Student: How can a binder cover a site where greasy side chains lie among arginines and exposed backbone, without burying polar groups that have no partner?

Tutor: That is the problem posed by this Arm DNA-binding domain-containing protein from Bacteroidales. Our structures and outcomes are all model predictions, so experiments might show different effects on binding.

Student: The target sequence is: MATIKVKFRASSVEMKEGSLYYQVIHNRLARQVHTGYKLFPSEWDAGISEIVMDSGTEGGRRNYLLSVKTALAENLSRLRSIIAQQGCF

The starting design, a helical minibinder, is: QEEEEEEEEEEKFLNFLVRIMLSLTKDIVAQLAAARGMSREEAFREFRDEQAKYDPELAEAFIREMEAQ

Each step alters the incumbent, the best design so far. What about S23A, where the binder's serine hydrogen-bonds through its backbone to target R78?

Tutor: The predicted effect is neutral, so serine stays. Alanine makes the same backbone bond, which suggests the hydroxyl is dispensable.

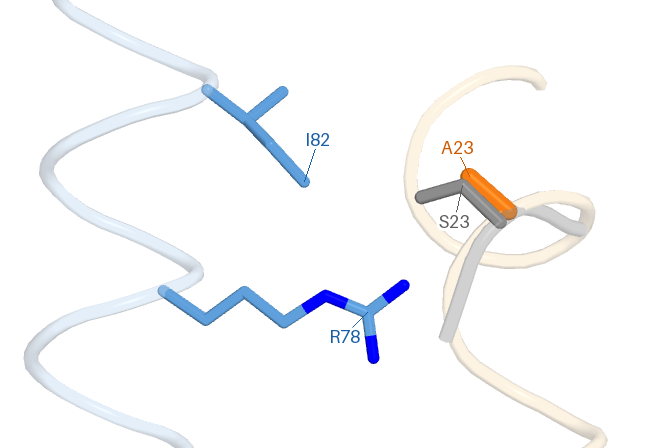
S23A beside target R78 and I82, with the old side chain gray, the new one orange and target residues blue. Dashes in these pictures mark polar contacts in a single prediction; some don't hold up in repeat predictions, and the text doesn't count them.

Student: And E50L? The glutamate hydrogen-bonds to target S19, rests against H34 and forms a salt bridge with K38.

Tutor: The prediction hardly moves, and the incumbent stands. Leucine lies against target H34 and G36, while binder D55 gains a bond to the backbone of target Q32. These may offset the lost polar contacts.

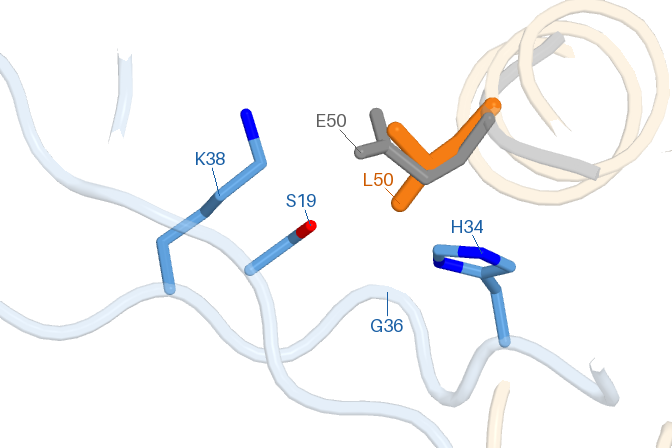
E50L with target S19, H34, G36 and K38.

Student: E57F replaces a salt-bridge partner of target R31. What happens?

Tutor: Its predicted effect is negligible, so it is not adopted. Phenylalanine only grazes that arginine, suggesting the bridge adds little.

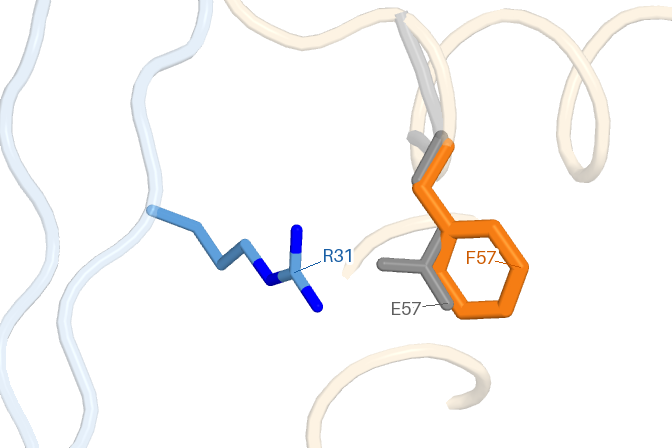
E57F with target R31.

Student: How about L14Q? The leucine just brushes target R31.

Tutor: Neutral in the prediction, so leucine remains. Glutamine hydrogen-bonds to the arginine, but binder E57 loses its salt bridge, perhaps an even trade.

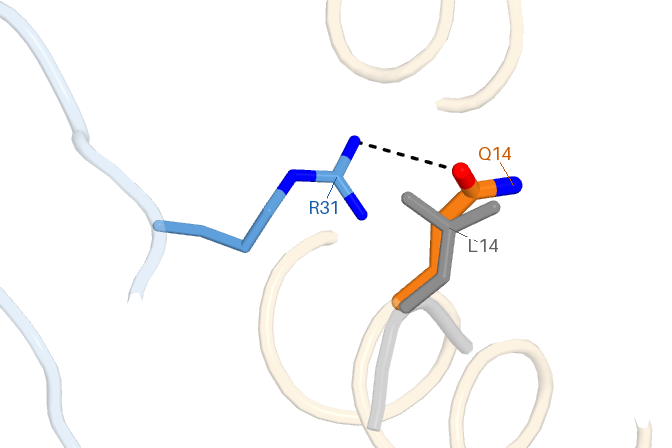
L14Q with target R31.

Student: What does L17D do? This first-helix leucine sits against target V24 and R31.

Tutor: The predicted effect is strongly negative, and it is rejected. No reliable binding arrangement emerges, so there are no contacts to read. Presumably, stripping water from a carboxylate beside valine costs more than the nearby arginine can repay.

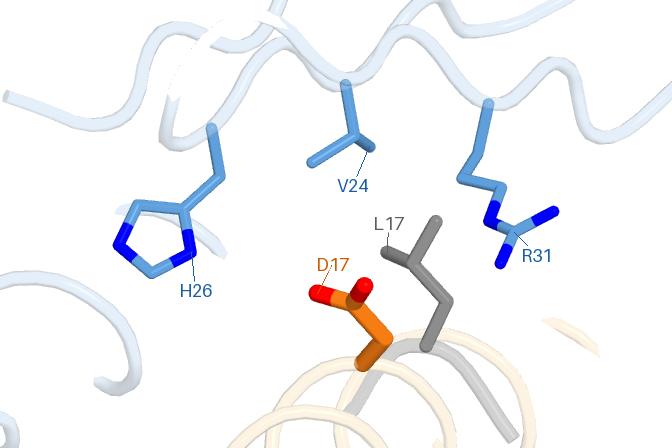
L17D with target V24, H26 and R31.

Student: And L17V, replacing that same leucine?

Tutor: Here the predicted effect is positive, giving a new incumbent. Valine keeps the contacts with target V24 and R31, and binder F13 now also reaches target I25. A shorter side chain that is still nonpolar may let the helix settle more snugly.

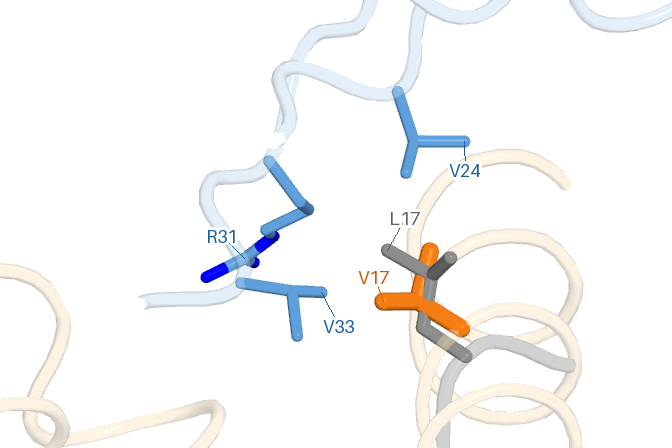
L17V with target V24, R31 and V33.

Student: R40P changes a second-helix arginine with no lasting target contact. Does it matter?

Tutor: The predicted effect is about nil, and arginine stays. Proline makes no consistent contact either.

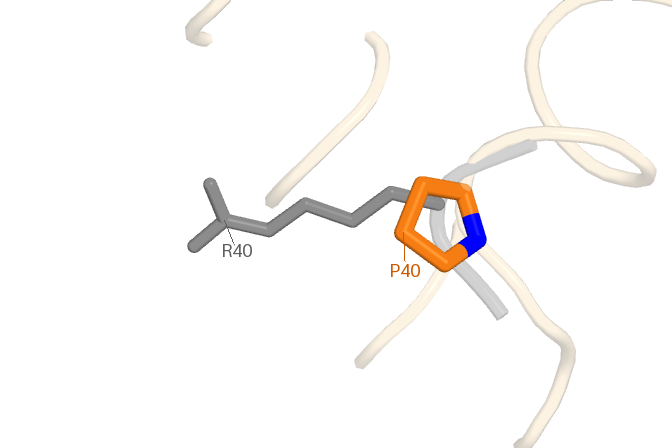
R40P, with no target residue near enough to draw.

Student: What about F13M together with I28R? The phenylalanine nestles among target V24, I25, H26, L29, A30, R31 and F89, and the isoleucine touches target T35.

Tutor: The pair has a negative predicted effect and is dropped. Methionine keeps much of the packing but misses target A30, and arginine bonds to the backbone of target H34. Binder E9 also loses target L29, and binder Q31 loses target A71. Giving up a rigid ring or introducing a charge could each hurt, and this step cannot separate them.

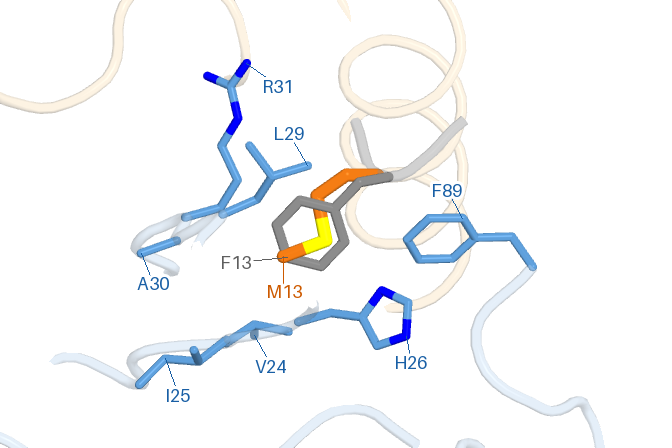
F13M with target V24, I25, H26, L29, A30, R31 and F89.

Student: And Q51Y with Y54W? The glutamine bonds to the backbone of target Q32 and H34, while the tyrosine leans on target R9 and H34.

Tutor: Together their predicted effect is sharply negative, so neither is kept. The new tyrosine bonds to the backbone of target Q32 and V33, and tryptophan spreads onto target S19, Y21 and Q32. Binder Q31 gains a bond to target Y37, while binder E50 loses its bond to target S19. The larger rings may crowd this strand surface, though neither can be blamed individually.

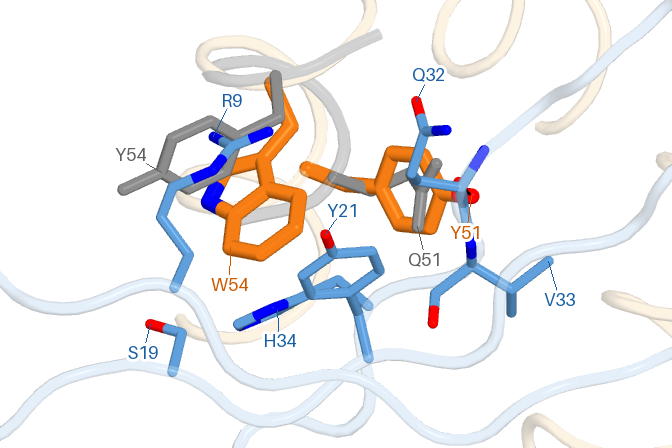
Q51Y and Y54W with target R9, S19, Y21, Q32, V33 and H34.

Student: E50R reverses the charge of the glutamate touching target S19, H34 and K38. How does it fare?

Tutor: The predicted effect comes out positive, and this becomes the incumbent. Arginine lies along target H34 and G36, with its charge close to the similarly positive K38. Binder F16, I20 and L24 gain packing on target I82, V24 and Y22, respectively, while some other contacts go, including binder Q31's bond to target N75. The benefit may come from this reseating of the first helix, since the local charges don't explain it.

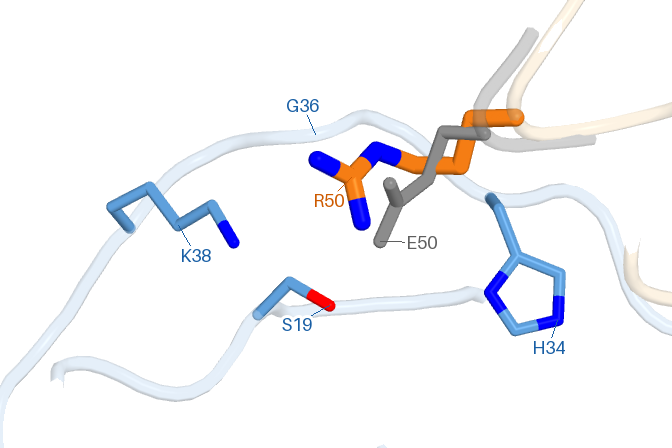
E50R with target S19, H34, G36 and K38.

Student: What of R36Y? The binder's arginine bonds to the backbone of target G36.

Tutor: It is negative in predicted effect, so arginine remains. Tyrosine bonds to target Y64 and the K38 backbone, and packs against Y64. Although some contacts appear elsewhere, binder F16 and I20 lose their recent gains, and binder R19 loses a bond to target Q86. Those distant losses may outweigh the local additions.

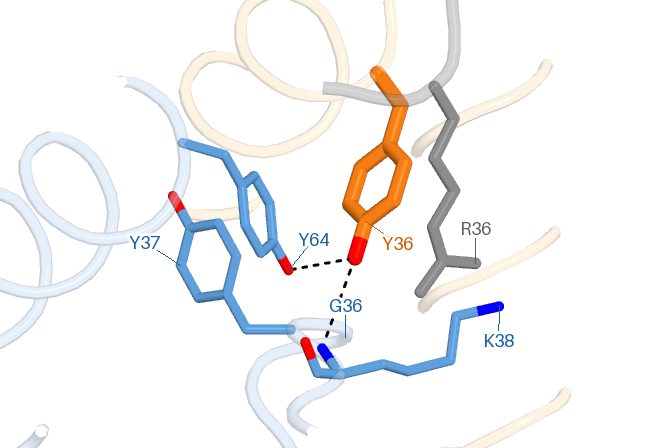
R36Y with target G36, Y37, K38 and Y64.

Student: And R50Y, replacing the arginine along target H34 and G36?

Tutor: A large negative effect is predicted, and the incumbent holds. Tyrosine packs against target S19, H34 and K38, and hydrogen-bonds to K38. However, binder F16, I20 and L24 lose the packing that arrived with arginine. That shift may contribute, but the contacts don't fully explain so steep a fall.

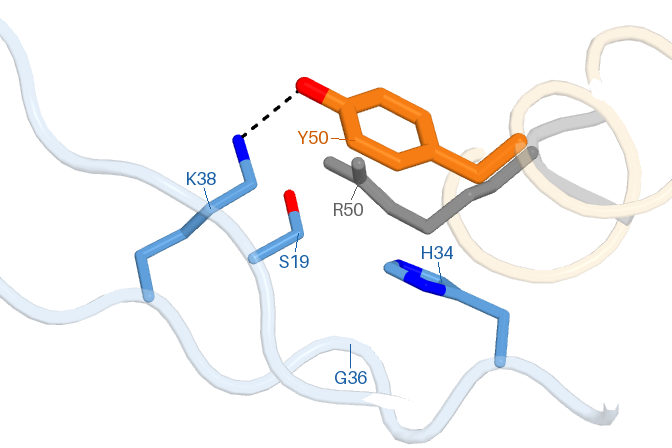
R50Y with target S19, H34, G36 and K38.

Student: What about I20L plus Q51N? The isoleucine touches target V24 and L79, and the glutamine bonds to the backbone of target Q32 and H34.

Tutor: Their joint predicted effect is positive, and both enter the incumbent. Leucine adds target I82 to that greasy cluster. Asparagine gives up the Q32 bond but keeps the H34 bond and packs against that histidine, while binder S23 loses its bond to target R78. Better nonpolar filling, a more compact amide, or both could be responsible.

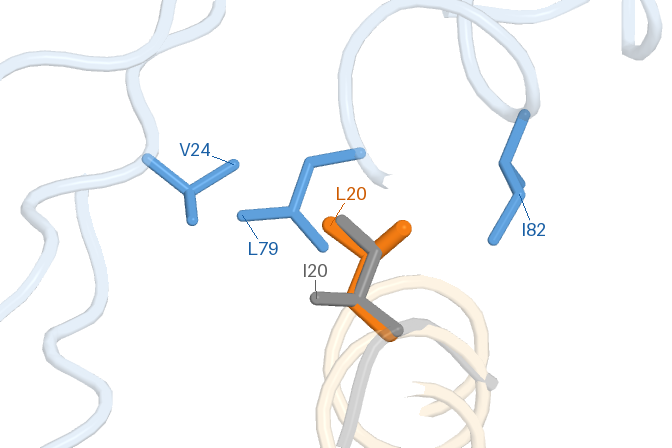
I20L with target V24, L79 and I82.

Student: How does R36Y do on this incumbent, where the arginine only skims target G36 and K38?

Tutor: Now the predicted effect is neutral, and it is not taken up. Tyrosine makes the same contacts with target Y64 and K38 as before, without the distant losses. Its cost seems to depend on the rest of the binder.

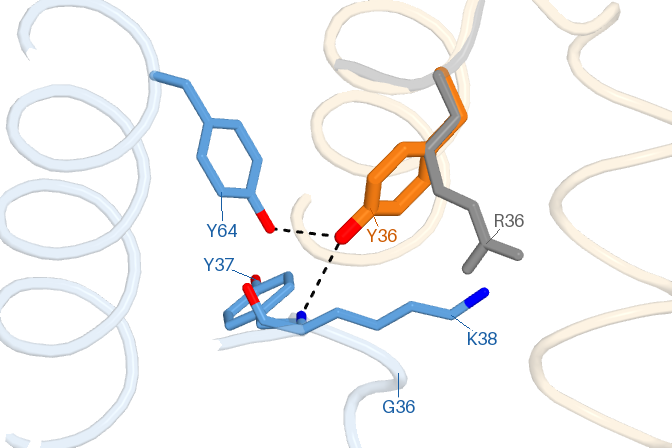
R36Y in the updated binder, with target G36, Y37, K38 and Y64.

Student: And Q31F? The binder's glutamine touches target Y37 and A71 and hydrogen-bonds to S67.

Tutor: No appreciable effect is predicted, so glutamine stays. The ring covers target Y37, Y64, S67, V68 and A71, and binder S23 regains its bond to target R78. Broader packing may merely compensate for glutamine's lost hydrogen bond.

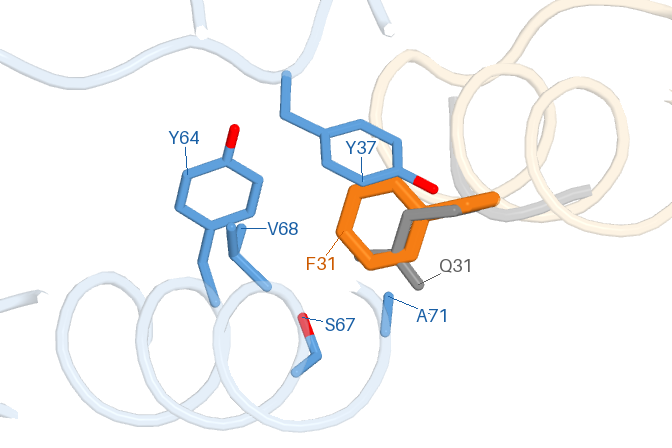
Q31F with target Y37, Y64, S67, V68 and A71.

Student: What about A35N, where alanine rests on target Y64?

Tutor: The predicted effect is again neutral, and alanine is retained. Asparagine rests on the same ring, apparently gaining nothing from its amide.

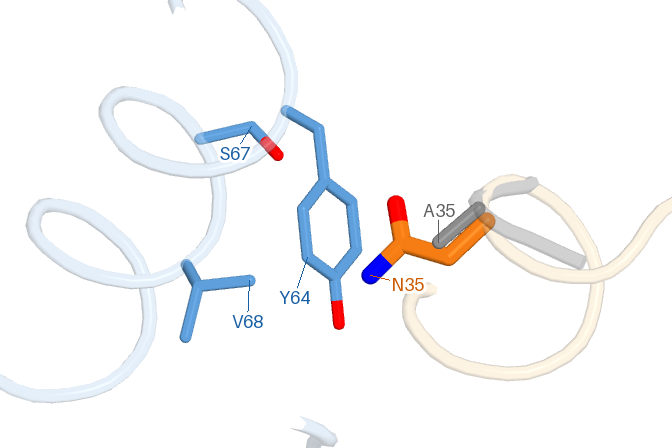
A35N with target Y64, S67 and V68.

Student: D27P replaces an aspartate salt-bridged to target R78. What follows?

Tutor: The prediction is essentially unchanged, leaving the incumbent in place. Proline makes only glancing contact with target Y37, N75 and R78, and binder Q31 loses target A71. Proline often disrupts helices, and the contacts don't explain why it is tolerated here.

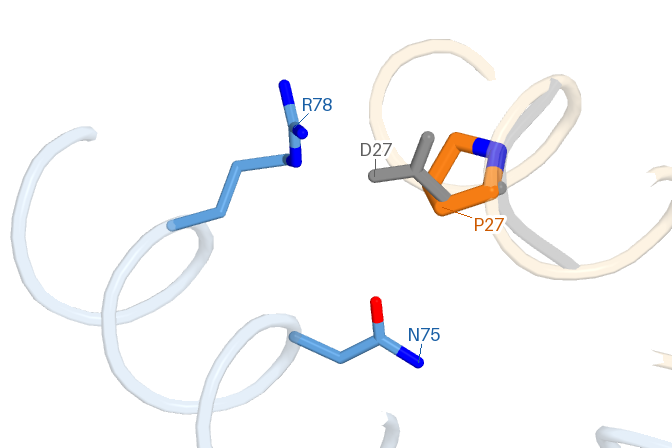
D27P with target N75 and R78.

Student: So which design is best overall?

Tutor: The one carrying L17V, I20L, E50R and Q51N. Its predicted improvement over the start is large, and its interface is modelled with confidence.

Its sequence is: QEEEEEEEEEEKFLNFVVRLMLSLTKDIVAQLAAARGMSREEAFREFRDRNAKYDPELAEAFIREMEAQ

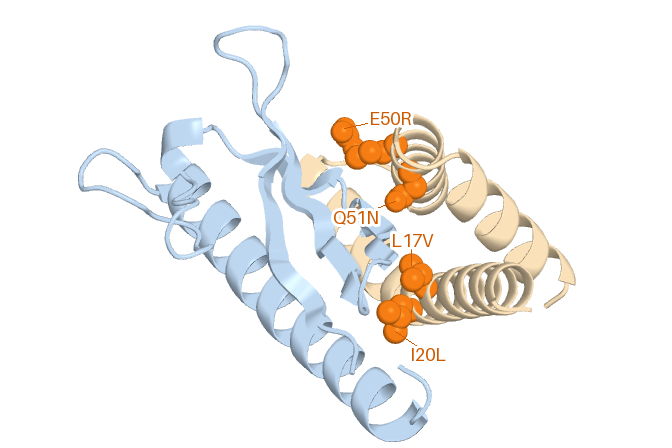
The final complex, with the target pale blue, the binder pale orange and side chains that differ from the start as orange spheres.

Student: What does this target want from a binder?

Tutor: The predictions favor a nonpolar face on the first helix. Binder F13, V17 and L20 gather around target V24, while binder F16, L20 and L24 cover the helix bearing target L79, I82 and I83. Position 17 has the clearest preference: compact and hydrophobic, with aspartate to be avoided. Phenylalanine at 13 and isoleucine at 28 are worth keeping, though they were only changed together.

On the second helix, the predictions favor arginine at 50 beside target H34, and disfavor tyrosine there. Asparagine at 51 does well in company with leucine at 20, whereas enlarging both 51 and 54 to bigger aromatics is best avoided. The salt bridges from binder D27 and E57 each appear replaceable, and extra contacts around target Y64 bring no predicted gain.